# Fitting a nanobody to the ribonuclease VapC

An arginine on one helix of VapC, a bacterial ribonuclease, meets the starting nanobody in several ways at once. Arginine offers both a long stalk to lean against and a charged tip that donates hydrogen bonds, and this one touches the binder's framework as well as its CDR3 loop.

The target sequence: MTYLLDSNVCIRLINNSSLVVTNRLASLQPEDIVISTITLLELYYGAYRSIQLERNLAILQRFFSQFNIIHLDSAAAVIAGRLRAELAASGTPIGPYDVQIAAIAMANNLILVTHNTREFGRVNGLQIEDWEEES

The starting nanobody: QVQLQESGGGLVQPGGSLRLSCAASGGTLSGYIISWVRQAPGEGREWVSSIISGSGLIFYADSVKGRFTIARDNVKNTLYLLMDSLKSDDTAVYYCAKHGFLDDDWDNYHWGQGTQVTVSS

The predicted pose of the binder on its target:
């Protein structure tokens, strides 16, 4: 069983700011976790616009080295195009990066770990877990 | 609320060594990132090193790499900065601070009081 982490979950892991997220990760093997290049894009954008660039780059490079990185390949891109069209037709669009993350998860049979269940819940066929949900 | 207190500063000759301590009280050093930051007179703050509390991963600025070492004592709830091969331009007030990842605003950091390190020839 393989999990795809979104950007906010990664930040919580780096900060160790959620005991529930940290404990769930501790029960898994490194190969059970993947991070998409979309998450790399979002967090490196954060680092490159930060005042503490040297520190934040070092932290990100080390953090990402612990996990397998997964890409938006052509199979995922086909799914992303379909999802975007379906969501537009139903009047419930989600952000363009979120569409890509969802498509990567679906193309690779991954479980998306996110607290943004309101938006990602709009995507039919996406497996979602919210590690910060208590009830 | 965690409170941070630095100690171990002093006067040392070039090439000398010091060990700084950052003791936590009212809480633990767990959670977030703990950093050593220094400030020379009339200059801005300069990041020196960090430890990610949960994972224990340690990072150093290029200016101190190979000379400074972070060590952690969870029993004493204390973080150390072991400084070797000190140079005159290491002269500064050294602070430890607790902060979040990608936090750009020094005002959001939880600062200690600082300890003076003076390296004089």
């Amino acid at each position: 069983m393989t999990y795809l982490l979104d950007s906010n979950v990664c930040i919580r892991l780096i900060n160790n700011s959620s005991l529930v997220v940290t404990n769930r990760l501790a029960s898994l093997q490194p190969e059970d976790i993947v991070i998409s290049t979309i998450t790399l894009l979002e967090l490196y954008y954060g680092a490159y616009r930060s005042i503490q660039l040297e520190r934040n780059l070092a932290i990100l490079q080390r953090f990402f080295s612990q996990f397998n990185i997964i890409h938006l390949d052509s199979a995922a891109a086909v799914i992303a195009g379909r999802l975007r069209a379906e969501l537009a037709a139903s009047g419930t669009p989600i952000g363009p990066y979120d569409v890509q993350i969802a498509a990567i998860a679906m193309a690779n049979n991954l479980i998306l770990v996110t607290h943004n269940t309101r938006e990602f819940g709009r995507v039919n066929g996406l497996q979602i877990e919210d590690w910060e949900e208590e009830s | 609320q965690v409170q941070l207190q630095e100690s171990g500063g002093g006067l040392v000759q070039p090439g000398g060594s010091l060990r700084l301590s950052c003791a936590a009280s009212g809480g633990t050093l767990s959670g977030y990132i703990i950093s050593w930051v220094r400030q020379a007179p009339g200059e801005g703050r300069e990041w020196v090193s960090s430890i990610i509390s949960g994972s224990g991963l340690i990072f150093y600025a290029d200016s101190v790499k190979g000379r400074f070492t972070i060590a952690r004592d969870n029993v004493k709830n204390t973080l150390y900065l072991l400084m070797d091969s000190l140079k005159s331009d290491d002269t500064a007030v050294y602070y430890c601070a607790k902060h979040g990842f990608l936090d750009d605003d020094w005002d959001n950091y939880h600062w200690g009081q600082g300890t003076q390190v003076t390296v004089s020839s």

All structures and binding effects described here are computed predictions rather than measurements. Residues are numbered sequentially along each chain, not by an antibody scheme.

The arginine is the target's Arg55. Around it, the binder's CDR1 meets target Asn15 and Ser17, CDR2 lies against Ile14, Ala58, Ile59 and Arg62, and CDR3 reaches from Ile14 across to the Ser50 loop. Each candidate makes one or more swaps in the parent sequence, the best design so far, and only an improvement is carried forward.

1. Were the binder to carry G54I, replacing a CDR2 glycine that grazes target Asn16, how would it fare? It is predicted to do far worse than the parent sequence. No reliable pose emerges, so the contacts cannot say why isoleucine is unwelcome in this setting.

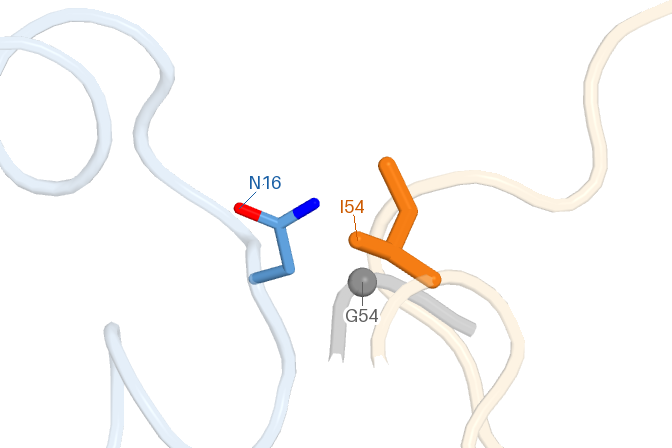
G54I is shown near target Asn16, with the old residue in gray, the new side chain in orange and the target in blue. Only one of the repeated predictions is pictured each time, with dashes for its possible hydrogen bonds; the discussion ignores those that don't recur across predictions.

2. What do S30N and S55D, replacing serines with no steady hold on the target, do to complex formation? It is predicted to be favoured, and this candidate becomes the parent sequence. Binder Asp55 forms a salt bridge with target Arg62, while Asn30 brushes target Asn16. Elsewhere the binder gains contacts with target Gln52 and Arg55, though its Tyr32 lets go of Asn15 and Ser17. The charge pair is a plausible reason, but neither swap is tested alone.

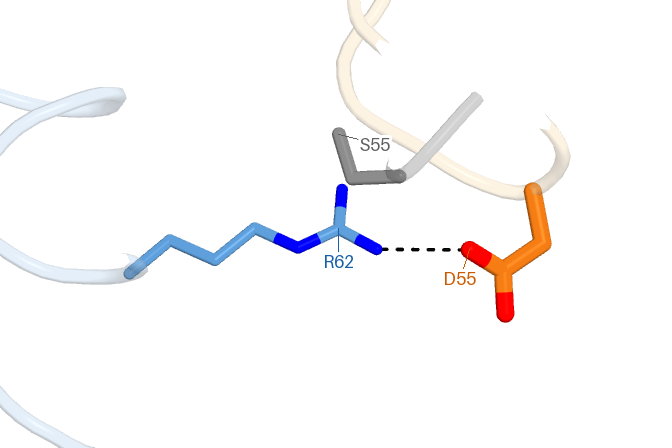
S55D is shown with target Arg62, the old binder laid onto the new pose.

3. What binding outcome is expected from G54I with Y109W, where the glycine now has no steady contact and CDR3's Tyr109 only skims target Arg55? Binding is expected to be severely impaired. The candidate finds no dependable pose, and the two swaps cannot be told apart.

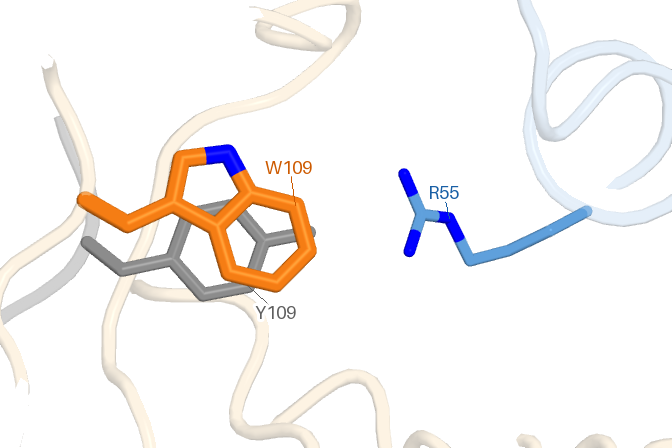
Y109W is shown with target Arg55.

4. How would the binder fare with G31S, G54I and W106P, given that Gly31 lightly touches target Asn16 and the other two make no steady contact? It is predicted to do better, and all three swaps enter the parent sequence. Ser31 rests against target Asn16, and Ile54 just reaches target Leu13, Ile14, Phe63 and Gln66. Binder Asn30 gains a backbone hydrogen bond to Asn16, and Tyr32 recovers its bond to Asn15. Replacing glycines and adding a proline may stiffen the loops into a shape that accommodates the isoleucine.

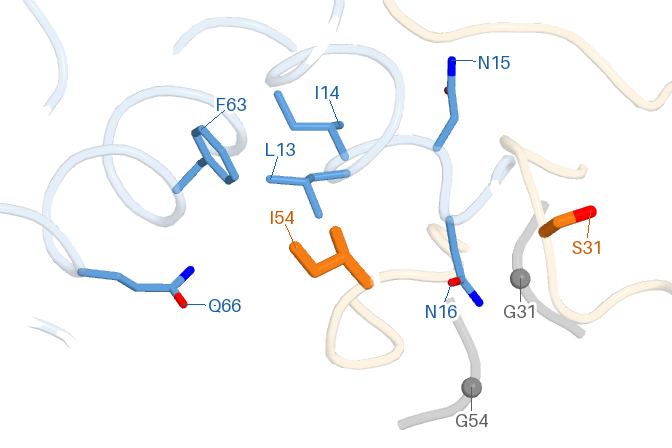
G31S and G54I are shown with target Leu13, Ile14, Asn15, Asn16, Phe63 and Gln66, the old binder laid onto the new pose.

5. How does complex formation respond to I54G, which removes the side chain brushing target Leu13, Ile14, Phe63 and Gln66? It is predicted to be strongly disfavoured, with no trustworthy pose. Ile54 therefore appears to matter here, perhaps by covering a mostly nonpolar patch. Since it fared badly in earlier candidates, its value seems to depend on the rest of the binder.

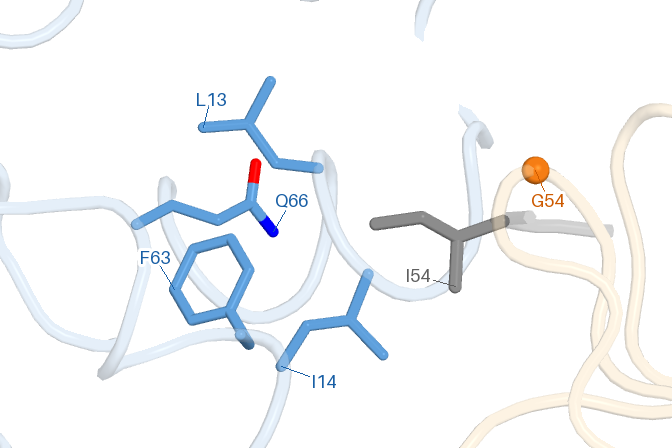
I54G is shown with target Leu13, Ile14, Phe63 and Gln66.

6. What should we expect of I33D with F101H? Binder Ile33 grazes target Arg55, while Phe101 nestles among target Ile14, Asn56, Ile59 and Leu60 and makes a backbone hydrogen bond to Asn15. Predicted binding is greatly impaired, and no pose is reliable. A polar histidine may suit that greasy hollow poorly, though the new aspartate could also be responsible.

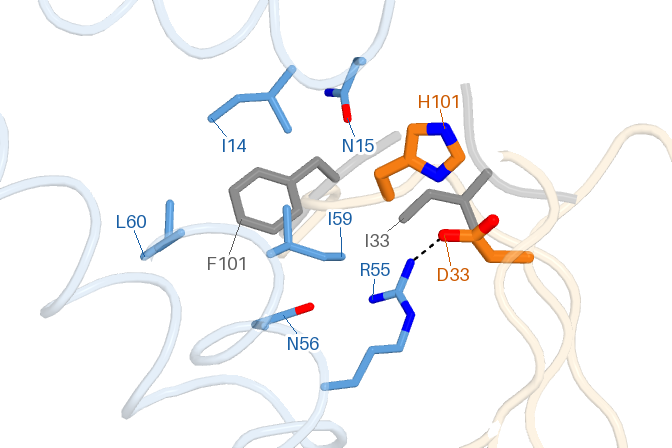
F101H and I33D are shown with target Ile14, Asn15, Arg55, Asn56, Ile59 and Leu60.

7. Were the binder to carry F101L alone, putting a smaller hydrophobic residue in that same hollow, how would it do? The prediction is far worse than for the parent sequence. Leu101 keeps target Ile14, Ile59 and the bond to Asn15, but loses Asn56 and Leu60. The pose shifts, costing other contacts with target Gln52 and Arg55. Hydrophobicity alone seems insufficient without the reach and flat shape of the phenyl ring.

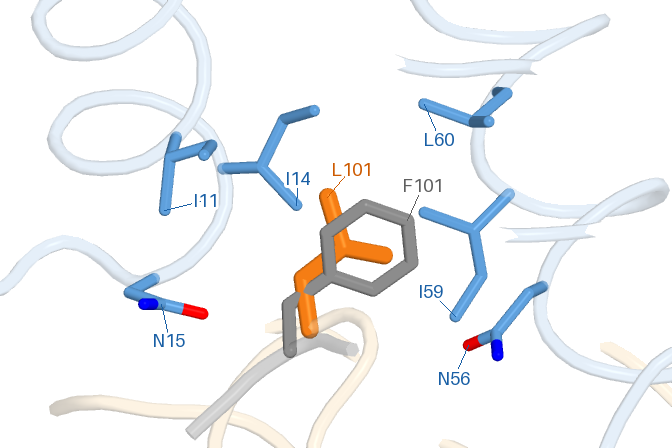
F101L is shown with target Ile11, Ile14, Asn15, Asn56, Ile59 and Leu60.

8. What does I52T, at a CDR2 residue leaning on target Ile59, mean for complex formation? It is predicted to be favoured, and the swap joins the parent sequence. Thr52 still leans on Ile59, so the contacts do not explain the gain. Possibly a smaller, more polar side chain with the same branching sits more comfortably in the loop.

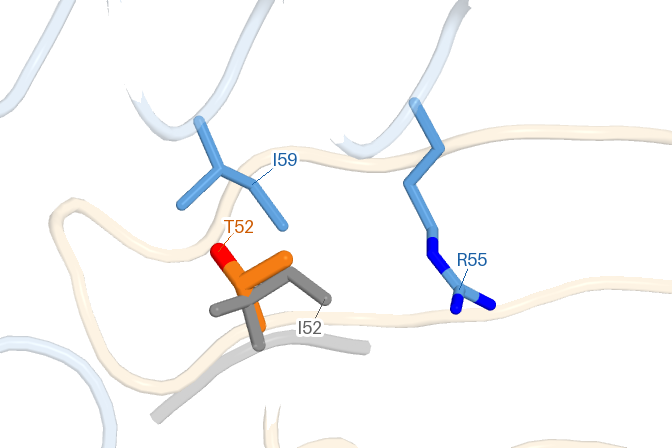
I52T is shown with target Arg55 and Ile59.

9. What is the expected outcome of S53R, replacing a serine that hydrogen-bonds to the backbone of target Ile14 and Asn15? Modelled binding is badly impaired, and no convincing pose remains. Serine bonds at short range, so there is probably little room for a long arginine.

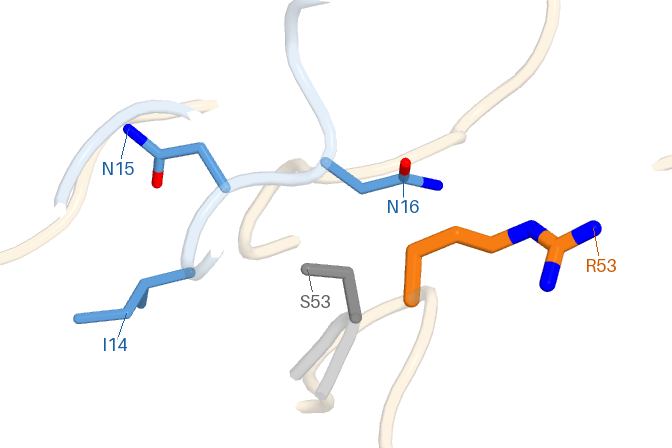
S53R is shown with target Ile14, Asn15 and Asn16, the variant laid onto the earlier design's pose.

10. How would a candidate with Y32K, F59D and G100N fare? Binder Tyr32 touches target Ser17 and pairs backbones with Asn15, Phe59 lies against target Arg55 and Ala58, and Gly100 skims Asn15. It is predicted to do far worse. Lys32 keeps the backbone bond but loses Ser17, Asp59 hardly reaches Arg55, and Asn100 still skims Asn15. Binder Ser53 also loses its bond to Asn15, although Ile33 and Leu57 gain contacts. Losing the aromatic rings may be the main cost, but the swaps are entangled.

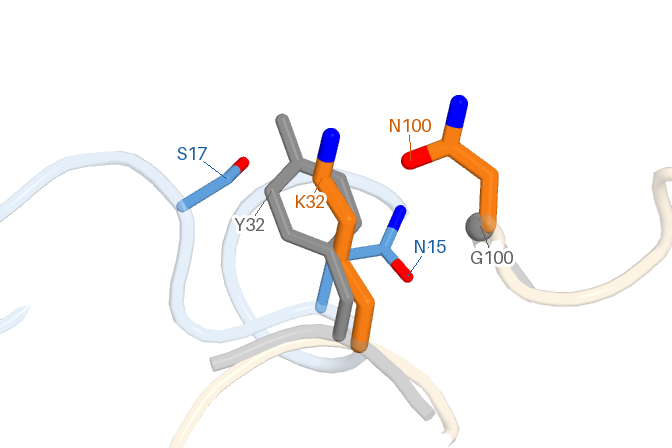
Y32K and G100N are shown with target Asn15 and Ser17.

11. What happens to complex formation with G100N and F101I, changing the glycine beside target Asn15 and the ring among target Ile14, Asn56, Ile59 and Leu60? It is predicted to be heavily disfavoured, without a dependable pose. Isoleucine may, like leucine, underfill the hollow, though Asn100 cannot be cleared of blame.

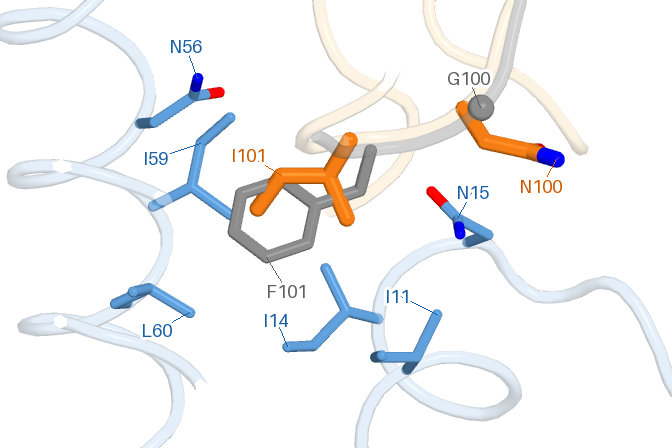
F101I and G100N are shown with target Ile11, Ile14, Asn15, Asn56, Ile59 and Leu60.

12. What binding is expected with F101V, L102N and D104W? Alongside Phe101 in its hollow, binder Leu102 covers target Gly46, Ala47 and Asn56, and Asp104 touches target Ser50 and bonds to the backbone of Ile51. Binding is expected to be much poorer. No reliable pose survives, plausibly because the swaps disturb most of CDR3's grip at once.

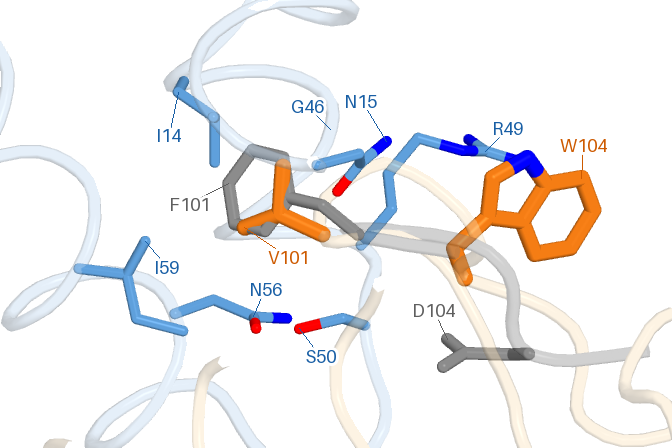
F101V and D104W are shown with target Ile14, Asn15, Gly46, Arg49, Ser50, Asn56 and Ile59.

13. Were the binder to carry T52M and D104Q, altering its contact with target Ile59 and its hold on target Ser50 and Ile51, how would it compare? It is predicted to do worse than the parent sequence. Met52 keeps Ile59, and Gln104 bonds to the backbone of target Arg49 as well as Ile51. However, binder Ser31, Ser53 and Ile54 lose contacts with target Asn16, Ile14 and Phe63, respectively. The longer side chains may nudge the other loops away, outweighing the added bond.

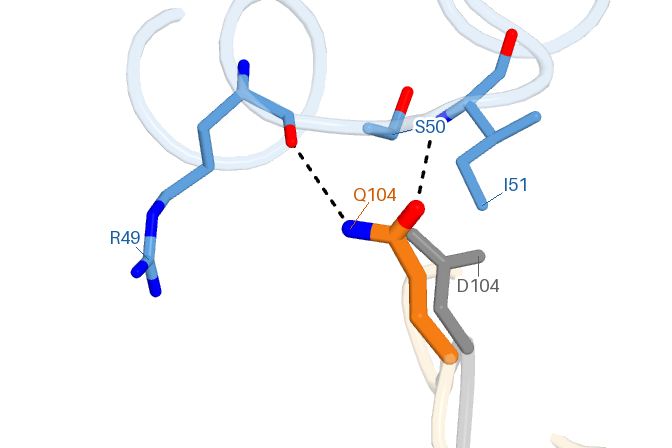
D104Q is shown with target Arg49, Ser50 and Ile51.

14. How is complex formation affected by Y32L and S53Q, where the tyrosine holds target Asn15 and Ser17 and the serine bonds to the target backbone at Ile14 and Asn15? It is predicted to be strongly disfavoured. Leu32 settles against target Ile14, Asn15 and Ile59 without the backbone bond, and Gln53 has no steady contact. The binder also loses contacts with target Asn16 and Phe63, while its Ile33 picks up Arg55 and Ile59. The new packing seems a poor exchange for the hydrogen bonds.

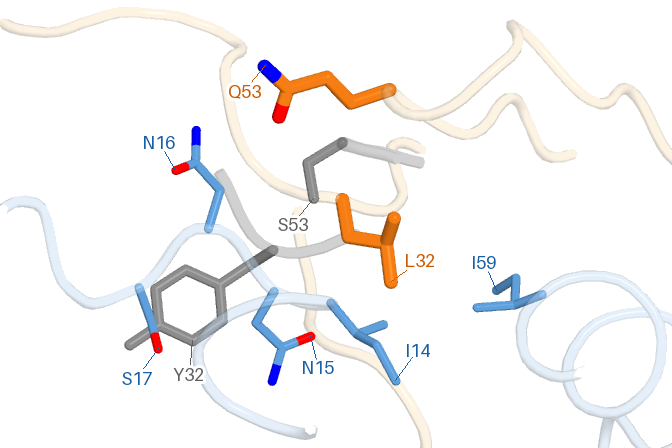
Y32L and S53Q are shown with target Ile14, Asn15, Asn16, Ser17 and Ile59.

15. What is the outlook for F59W with F101M, replacing the ring on target Arg55 and Ala58 and the ring in the hollow by target Leu60? Computed binding is sharply impaired, with no credible pose to inspect. Flexible methionine may be a poor substitute for a ring, or tryptophan may be too bulky.

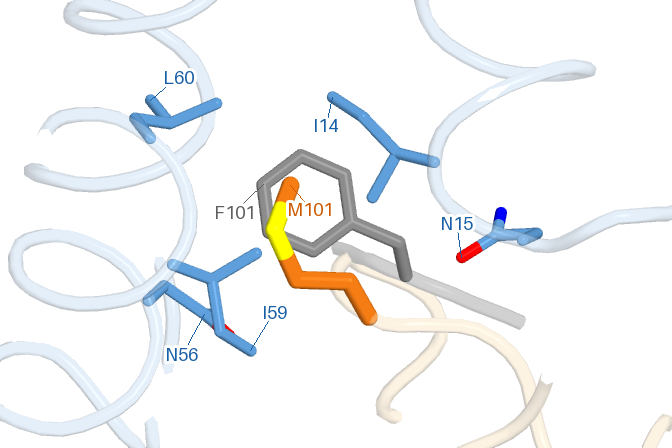
F101M is shown with target Ile14, Asn15, Asn56, Ile59 and Leu60.

16. How would the binder do with G100R, at the glycine that only skims target Asn15? It is predicted to be on par with the parent sequence, so the swap is not kept. Arg100 makes the same faint contact, and binder Ile33 now rests on target Arg55. The long side chain probably points away from the interface.

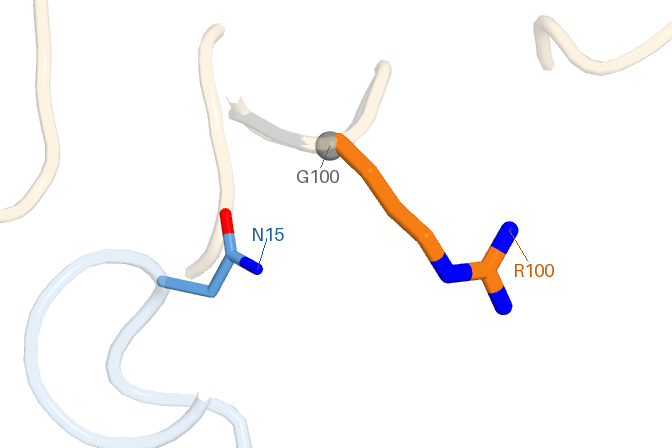
G100R is shown with target Asn15.

17. What do Y32L, S53N and L102T do to complex formation? The first two old residues hydrogen-bond to the target around Asn15, and the leucine covers target Gly46, Ala47 and Asn56. Formation is predicted to be greatly disfavoured. Leu32 has no steady contact, Asn53 bonds only to target Ile14, and Thr102 keeps Asn56 but trades Gly46 and Ala47 for target Ser50. Losses across all three loops may add up, despite some gains nearby.

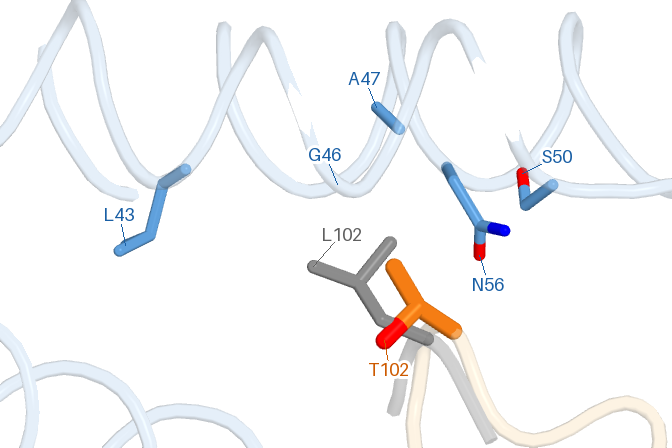
L102T is shown with target Leu43, Gly46, Ala47, Ser50 and Asn56.

18. What binding outcome is expected from F59D alone, putting an acid where the ring lies against target Arg55 and Ala58? Binding is expected to be severely impaired. Asp59 only grazes Arg55 and forms no salt bridge, while binder Ser31 and Leu57 lose target Asn16 and Arg62, respectively. This spot seems to need a broad nonpolar face, which a short aspartate cannot supply.

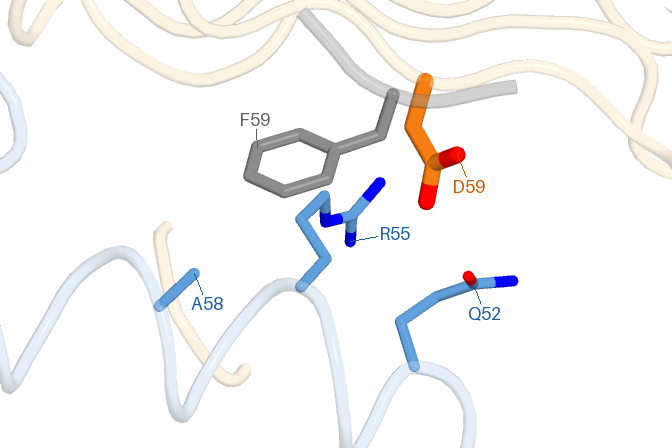
F59D is shown with target Gln52, Arg55 and Ala58.

The best design is candidate 8, which carries S30N, G31S, I52T, G54I, S55D and W106P. It is predicted to bind far better than the starting nanobody, and its interface is modelled with confidence.

The final sequence: QVQLQESGGGLVQPGGSLRLSCAASGGTLNSYIISWVRQAPGEGREWVSSITSIDGLIFYADSVKGRFTIARDNVKNTLYLLMDSLKSDDTAVYYCAKHGFLDDDPDNYHWGQGTQVTVSS

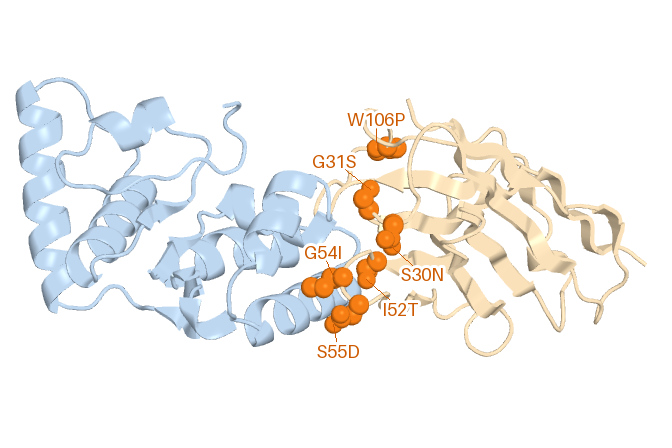
The whole final complex is shown with the target in pale blue, the binder in pale orange and the side chains that differ from the start as orange spheres.

For this target, the predictions favour a phenylalanine at binder position 101, filling the hollow among target Ile14, Asn56, Ile59 and Leu60, and another at 59, against target Arg55 and Ala58. They also favour a small hydrogen-bonding serine at 53 for the target backbone. Binder Tyr32, Leu102 and Asp104 look worth keeping for their packing and hydrogen bonds, although each is changed only alongside other swaps.

Around that core, the preferred binder has a compact threonine at 52, an acid at 55 facing target Arg62, and small polar residues at 30 and 31 beside target Asn16. Isoleucine at 54, near target Phe63, is favoured only in the background that also carries Ser31 and Pro106. Position 100 tolerates arginine without benefit. The predictions argue against aliphatic substitutes at 101, long side chains at 53, and giving up the ring at 59 for an acid merely because an arginine is close.